Scientist: The target is an ABM domain-containing protein from Actinomycetes: MILARFKMKSGCKEEFLRLLQPVLEGVAKDPACACVVVHDNPEDAQEIILYEIWKGTVEEFLRVELAKPYRVEYMARMPELIVEKTVEWLAPLSEWASDLTSSEDITISGRGAGPPAEGERRGQ

The starting design is a nanobody, numbered sequentially rather than by an antibody scheme: QVQLQESGGGLVQAGGSLRLSCVASGRTSRADLNVWFRQAPGKERKFVAAIQYGIILYAESVKGRFTISRDNAKNTVHLQMNSLKPEDTAVYYCHSIFVELGEEYWGKGTQVTVSS

Modelled complex:
């Protein structure tokens, strides 16, 4: 599991998200990616936080996923847009979630950063 | 340990050419992504060019004038800079990413000065 924090240079947040968009689209089709959530930080408008759940090892991620062609522009240009980044590799101790509501007619809808409606790309 | 060393900077008249090189030492494998950045006095560091597995990107301000290339046999990345302008004056940095190891390295920079 990855927690990545990016501190934006002033005025660079929109361009950072634009560069990130092809990466998000690529990983959404990747069976090794269980979930990626792009966060704003309400306490720091210059910070973007990525929470990522990947199947497999850290070594496999570094070797396989970071070599994907759709990451090239993002990886090459990102240092121009940020002040700093931190990346933490986390091992979950446990995993807890609320149940879905009744299955009879309830769908958890994905709208923007919310739960997905179809194609379970964001995970739950 | 990997060390990156830039070379080929100097003083050149506008319209002239320079060829920068970045040599990686201290390892046998090749960097997967190689990037040139530049930083003018009092300015932010800016992207110039990148090369990865035959994919090449340029900043709009240098397209058609600069060419990035890689000599895999010498573990060296080059930046050929033609039709130089005074606004190209900066310290040029190479940046290498070794994806397999999750490692990134920066060179110390080479000064390019273009006189009008």
């Amino acid at each position: 599991m990855i927690l990545a924090r990016f501190k934006m240079k002033s005025g660079c947040k929109e361009e950072f998200l634009r560069l990130l968009q092809p990466v998000l689209e690529g990983v959404a089709k990747d069976p090794a990616c269980a979930c990626v959530v792009v966060h704003d930080n309400p306490e720091d408008a210059q910070e973007i936080i990525l929470y990522e759940i990947w199947k497999g090892t850290v070594e496999e991620f570094l070797r396989v996923e970071l070599a994907k062609p759709y990451r090239v522009e993002y990886m090459a240009r990102m240092p121009e847009l940020i002040v700093e980044k931190t990346v933490e590799w986390l091992a979950p101790l446990s995993e807890w979630a609320s149940d879905l509501t009744s299955s009879e007619d309830i769908t958890i809808s994905g709208r923007g950063a919310g739960p997905p409606a179809e194609g379970e790309r964001r995970g739950q | 340990q990997v060390q990156l060393q830039e070379s080929g900077g100097g003083l050149v008249q506008a319209g002239g050419s320079l060829r920068l090189s970045c040599v990686a030492s201290g390892r046998t494998s090749r960097a997967d992504l190689n990037v040139w950045f530049r930083q003018a006095p009092g300015k932010e560091r800016k992207f110039v060019a990148a090369i990865q597995y035959g994919i090449i990107l340029y900043a709009e301000s240098v397209k058609g004038r600069f060419t990035i290339s890689r000599d895999n046999a010498k573990n060296t990345v080059h930046l050929q800079m033609n039709s130089l302008k005074p606004e190209d004056t900066a310290v040029y940095y190479c940046h290498s990413i070794f994806v397999e190891l999750g490692e990134e390295y920066w060179g110390k920079g080479t000064q390019v000065t273009v006189s009008s």

How does it sit?

Colleague: The predictions cannot place it reliably on the target. All structures here, and all gains or losses in binding, are computed rather than measured. Each variant is compared with the reference, the best nanobody so far.

Scientist: What about leucine in place of Ile55 and methionine in place of Leu57, in CDR2?

Colleague: That variant is predicted to bind more weakly. Both positions stay hydrophobic but change shape. With the pose unsettled, no contact explains the loss.

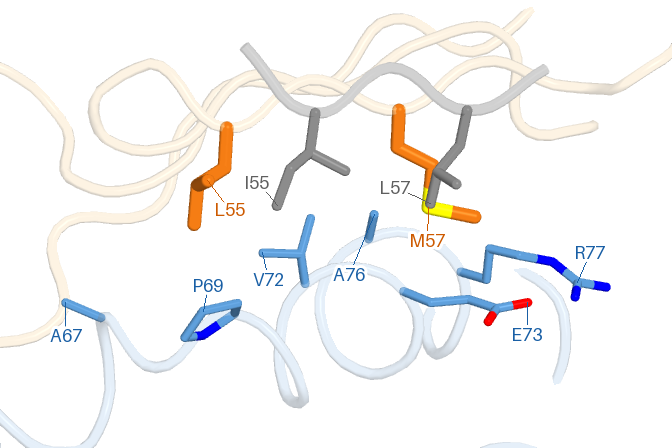
Leu55 and Met57 with target Pro69, Val72 and Glu73; old side chains are gray, new ones orange and target residues blue. The close-ups each come from a single predicted structure, whose polar contacts are dashed; some don't hold up in repeat predictions, and the text doesn't count them.

Scientist: In CDR3, leucine in place of Ile97 and aspartate in place of Glu100?

Colleague: Computed binding is essentially unchanged. These conservative changes keep the hydrophobicity and charge, and the placement stays uncertain.

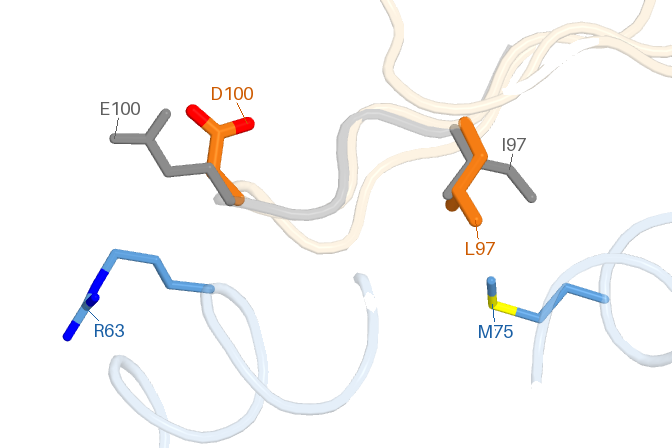
Leu97 and Asp100 with target Arg63 and Met75.

Scientist: Serine in place of Leu57, with alanine in place of Val99?

Colleague: Computed binding goes down. Both remove nonpolar surface, which might matter, but there is no dependable pose to check.

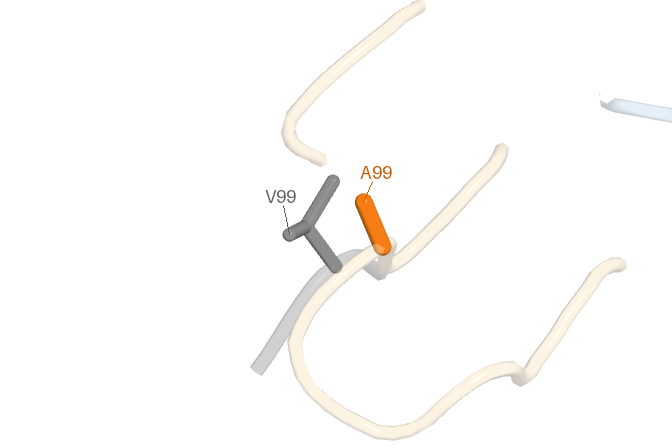
Alanine at position 99, with no target residue close enough to draw.

Scientist: Alanine in place of Ile55 and isoleucine in place of Leu57?

Colleague: Predicted binding holds about level. Contacts can now be assigned: Ile57 rests against the target's helical Val72 and Glu73, while Ala55 finds no lasting partner. A gain at one position could mask a loss at the other. The starting design remains the reference.

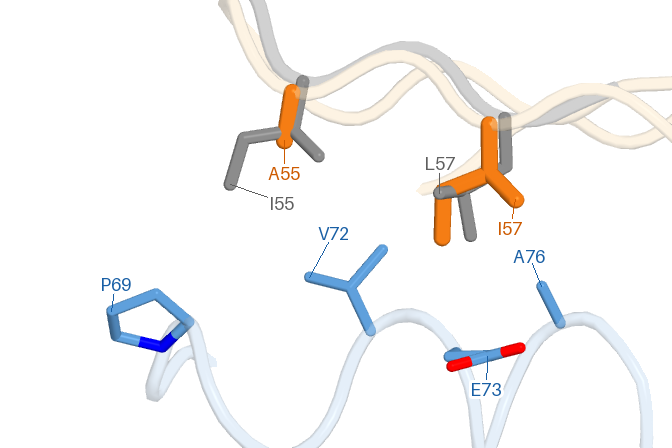
Ala55 and Ile57 with target Pro69, Val72, Glu73 and Ala76.

Scientist: Lysine in place of Leu57, and tryptophan in place of Glu104 in CDR3?

Colleague: The pair is predicted to destabilize the complex. It adds a positive charge and removes a negative one, but neither residue has an identifiable partner.

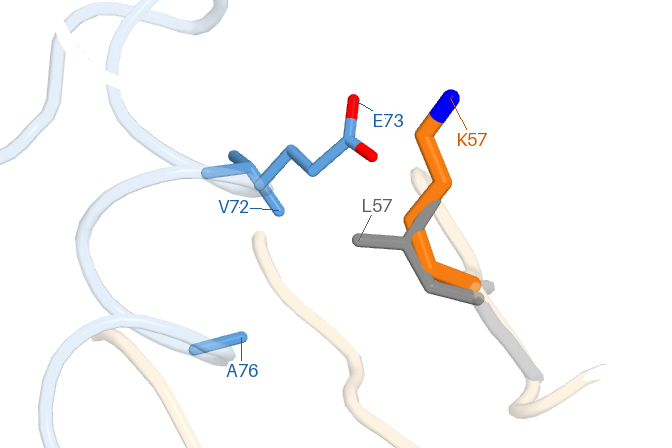
Lys57 with target Val72, Glu73 and Ala76.

Scientist: Serine in place of Ile97 and aspartate in place of Val99?

Colleague: This one is expected to bind more weakly. Polar groups are costly to bury without partners, though the uncertain pose leaves that a guess.

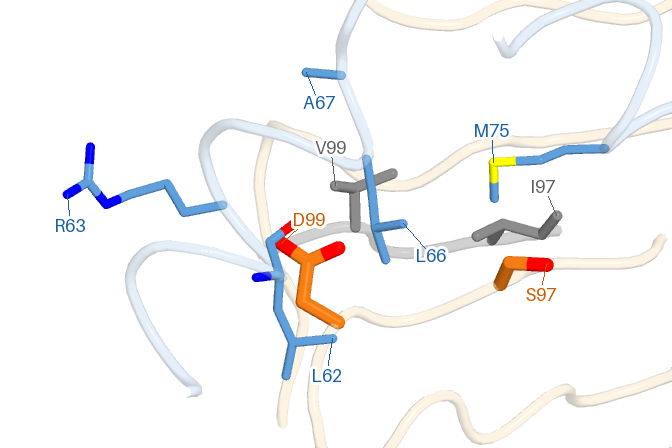
Ser97 and Asp99 with target Leu62, Leu66, Ala67 and Met75.

Scientist: In CDR1, isoleucine in place of Leu33 and arginine in place of Val35?

Colleague: Computed binding falls. Arginine puts a long, charged chain where a compact hydrophobic one sits in the reference, but no reliable contacts show the cause.

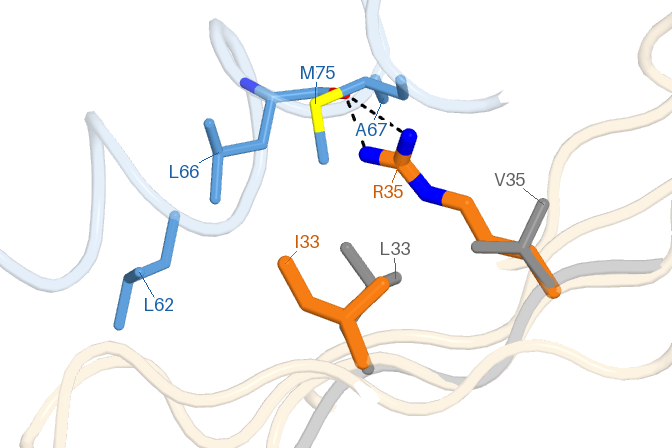
Ile33 and Arg35 with target Leu62, Leu66 and Met75.

Scientist: Tyrosine in place of Ile97 and proline in place of Val99?

Colleague: These are predicted to destabilize the complex. Proline restricts the backbone and could reshape CDR3, though the nanobody's position remains unresolved.

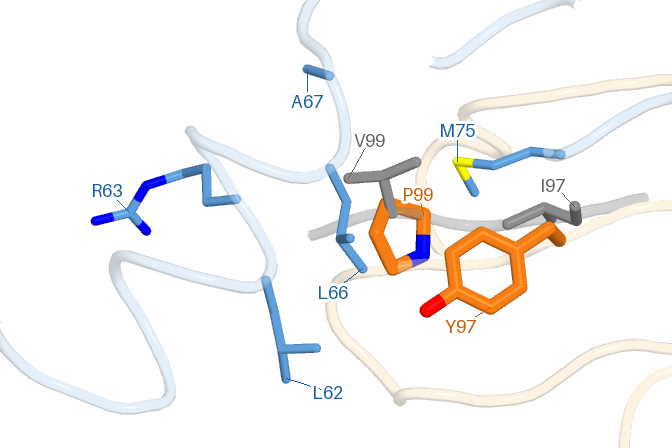
Tyr97 and Pro99 with target Arg63, Leu66 and Met75.

Scientist: Glycine in place of Leu33, with tyrosine in place of Leu57?

Colleague: Weaker binding is predicted. One side chain disappears and the other becomes aromatic, and neither site can be located on the target.

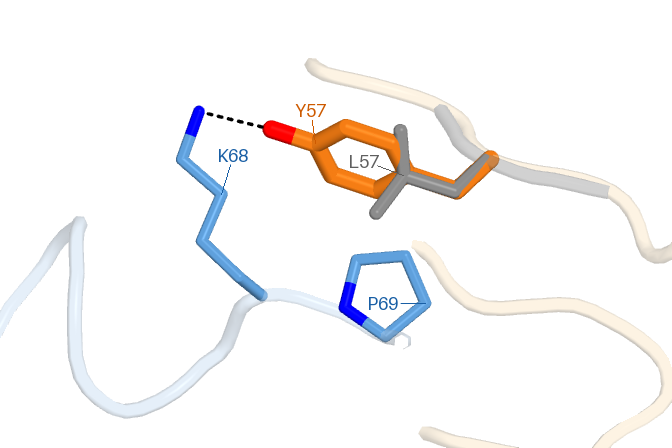
Tyr57 with target Lys68 and Pro69.

Scientist: Tryptophan in place of Leu57 and aspartate in place of Glu104?

Colleague: Computed binding drops. A larger hydrophobic group and a shorter acid bring no settled pose, so the reason is unclear.

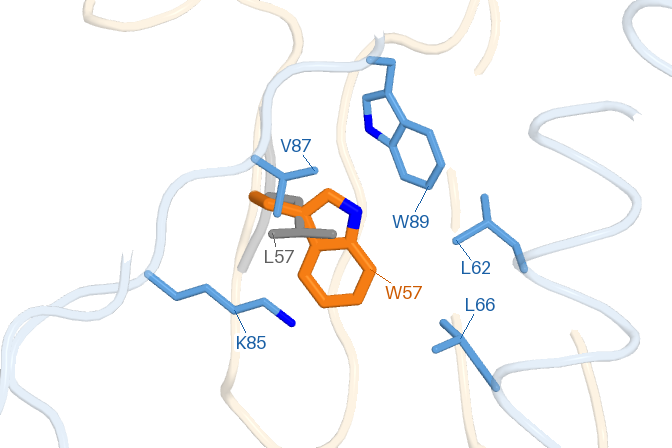
Trp57 with target Leu62, Leu66, Val87 and Trp89.

Scientist: Tyrosine in place of Leu57 again, now with tyrosine in place of His95 in CDR3?

Colleague: It too is predicted to bind more weakly, without contacts to explain it. Every aromatic at 57 so far accompanies a loss, but always alongside another change.

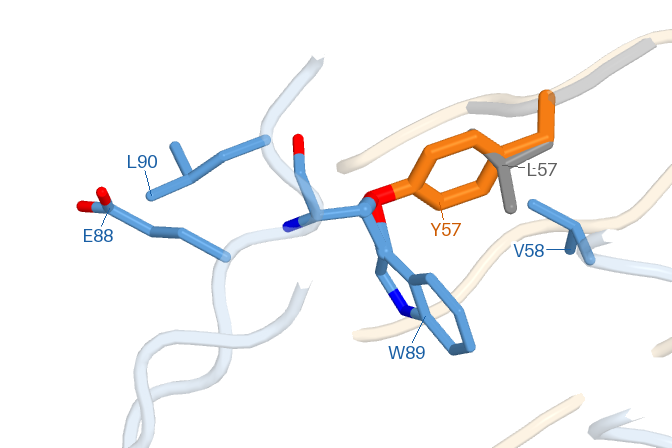
Tyr57 with target Val58, Glu88, Trp89 and Leu90.

Scientist: Alanine in place of Leu33 and leucine in place of Ile97?

Colleague: Computed binding goes down, with the pose still undefined. Leu97 also appears in a neutral variant, which casts some suspicion on trimming Leu33.

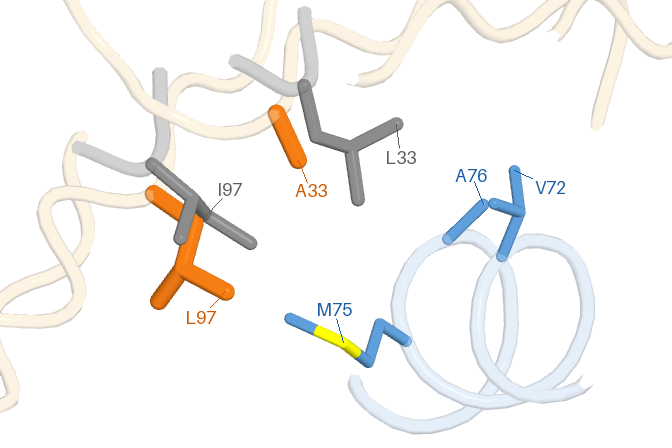
Ala33 and Leu97 with target Val72, Met75 and Ala76.

Scientist: Glutamate in place of Leu33, and phenylalanine in place of Tyr53 in CDR2?

Colleague: The prediction is a less stable complex, again with no trustworthy placement. Every variant replacing Leu33 has fared worse, hinting that leucine suits that position.

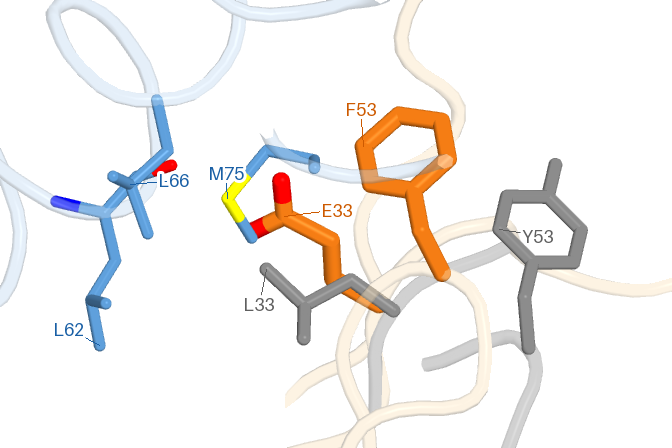
Glu33 and Phe53 with target Leu62, Leu66 and Met75.

Scientist: Isoleucine in place of Leu57, with phenylalanine in place of Gly102 in CDR3?

Colleague: This variant is predicted to bind far more tightly, and it becomes the reference. The nanobody goes from an uncertain placement to a defined one. Ile57 again meets target Val72 and Glu73, while Phe102 lies against helical Leu62 and the strand residues Val87 and Trp89. Glycine has no side chain to cover that hydrophobic patch, so the ring plausibly supplies an anchor. Neither change is tested alone, so they share the credit.

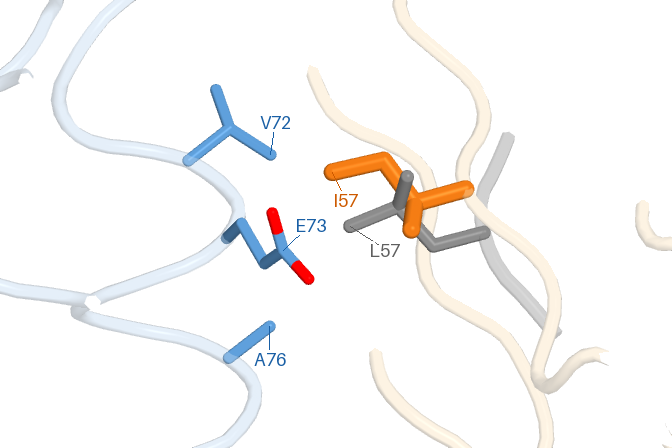
Ile57 with target Val72, Glu73 and Ala76.

Scientist: From there, methionine in place of Gln52 in CDR2 and leucine in place of Val99?

Colleague: Computed binding goes up, and both carry forward. Gln52 touches target Val72, whereas Met52 also reaches Ala67 and Met75. Leu99 keeps valine's contact with target Leu66 and adds Ala67. Larger nonpolar surfaces probably fit this hydrophobic helical face better. The gain comes even though Glu100 loses target Arg63, and Phe102 loses Leu62 and Val87.

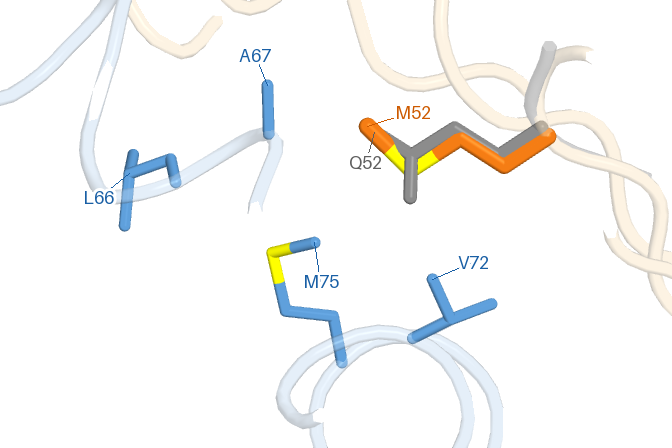
Met52 with target Leu66, Ala67, Val72 and Met75.

Scientist: Glutamate in place of His95 and glutamate in place of Phe102?

Colleague: Together they are predicted to destabilize the complex severely. Position 95 only grazes target Pro79 either way. In the reference, Phe102 leans on target Leu66 and Lys85, but Glu102 meets only Leu62, and the salt bridge between nanobody Glu104 and Lys85 disappears. A charge on that hydrophobic patch is a likely cause, though Glu95 may contribute.

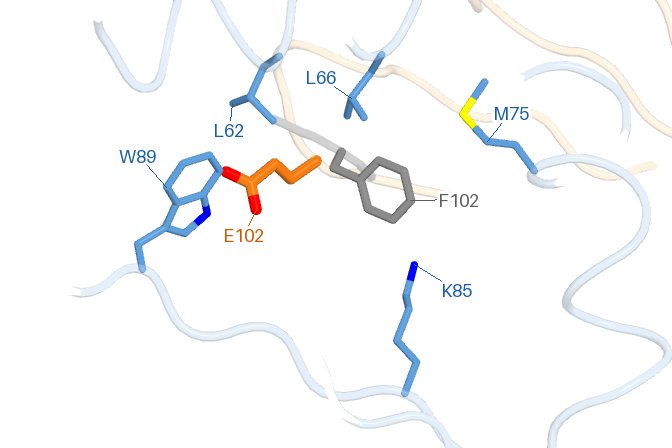
Glu102 with target Leu62, Leu66, Met75, Lys85 and Trp89.

Scientist: Methionine in place of Leu99 and phenylalanine in place of Glu100?

Colleague: This is predicted to bind more weakly. Met99 keeps target Leu66 but trades Ala67 for Met75. Glu100 just brushes target Leu62, and Phe100 has no consistent partner. Leucine's branched shape may fit better, or the ring may be left exposed to water.

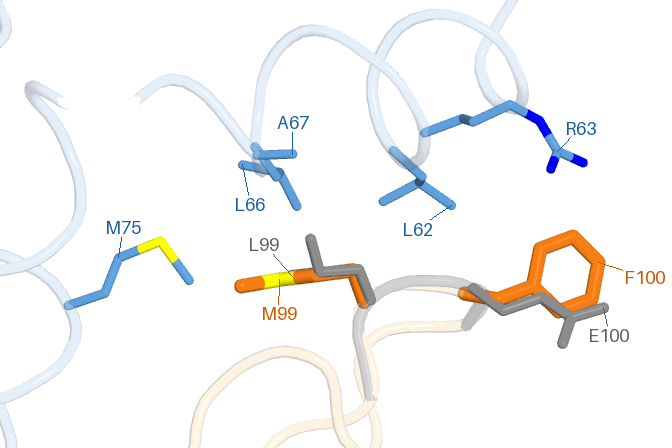
Met99 and Phe100 with target Leu62, Arg63, Leu66, Ala67 and Met75.

Scientist: Aspartate in place of Ala31 in CDR1, with phenylalanine in place of Ile97?

Colleague: The pair is predicted to stabilize the complex and joins the reference. Position 31 makes no sustained contact either way. Ile97 skims target Met75, and Phe97 only lightly touches Met75 and Lys85. The clearer difference is at Phe102, which regains target Leu62, Val87 and Trp89. The effect may be indirect, perhaps through the shape of CDR3, and neither change is isolated.

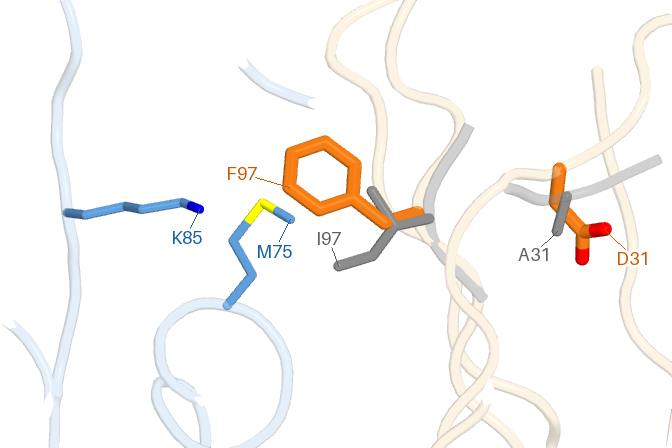
Asp31 and Phe97 with target Met75 and Lys85.

Scientist: Isoleucine in place of Ser29 in CDR1, and leucine in place of Ile56 in CDR2?

Colleague: Computed binding stays about the same, so neither is kept. Neither position engages the target steadily, before or after. Nanobody Tyr53 picks up target Ala67, without evident benefit.

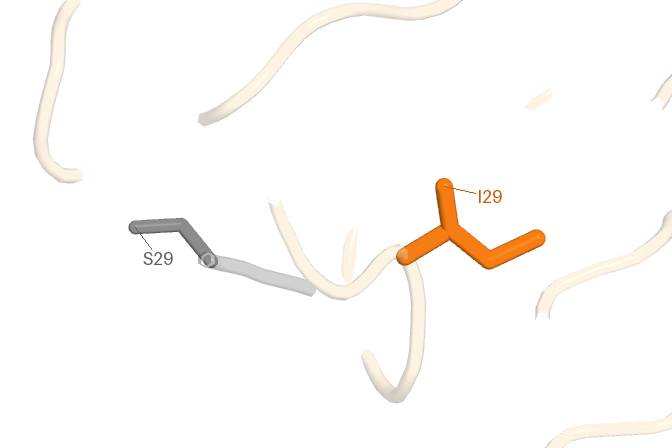
Isoleucine at position 29, with no target residue close enough to draw.

Scientist: Which design comes out best overall?

Colleague: The one carrying Asp31, Met52, Ile57, Phe97, Leu99 and Phe102. It is predicted to bind far more tightly than the start, with a confidently modelled interface: QVQLQESGGGLVQAGGSLRLSCVASGRTSRDDLNVWFRQAPGKERKFVAAIMYGIIIYAESVKGRFTISRDNAKNTVHLQMNSLKPEDTAVYYCHSFFLELFEEYWGKGTQVTVSS

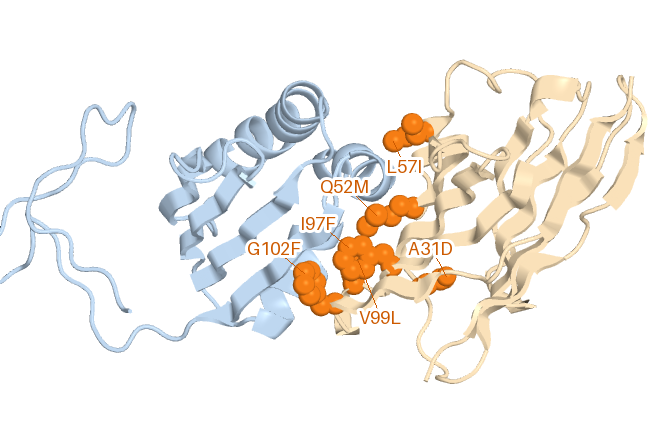
The final complex, with the target pale blue, the nanobody pale orange and side chains that differ from the start as orange spheres.

Scientist: So what does this target want from a binder?

Colleague: The predictions favor hydrophobic coverage of its helices and the neighboring strand residues. An aromatic ring at nanobody position 102 spans target Leu62, Leu66, Val87 and Trp89. Leu99 and Met52 together cover Leu66, Ala67, Val72 and Met75, while the branched Ile55 and Ile57 cover Pro69, Val72 and Glu73. Nanobody Leu33 and Val35 add aliphatic contacts around target Ala76.

The framework contributes too, though it is never varied: Phe37 and Trp106 meet target Pro79, and Phe47 lies on Ala76 and Arg77 with a backbone hydrogen bond to Glu80. Acids suit the target's lysines, with nanobody Glu104 pairing with Lys85 and Glu44 with Lys9.

The predictions argue against charges at hydrophobic positions such as 102, against replacing Leu33 or Glu104, and against aromatics at 57. Extra hydrophobic bulk away from the target, as at 29 or 100, shows no benefit. Since every change comes in a pair, these preferences are inferences, and they are least certain where the pose is unresolved.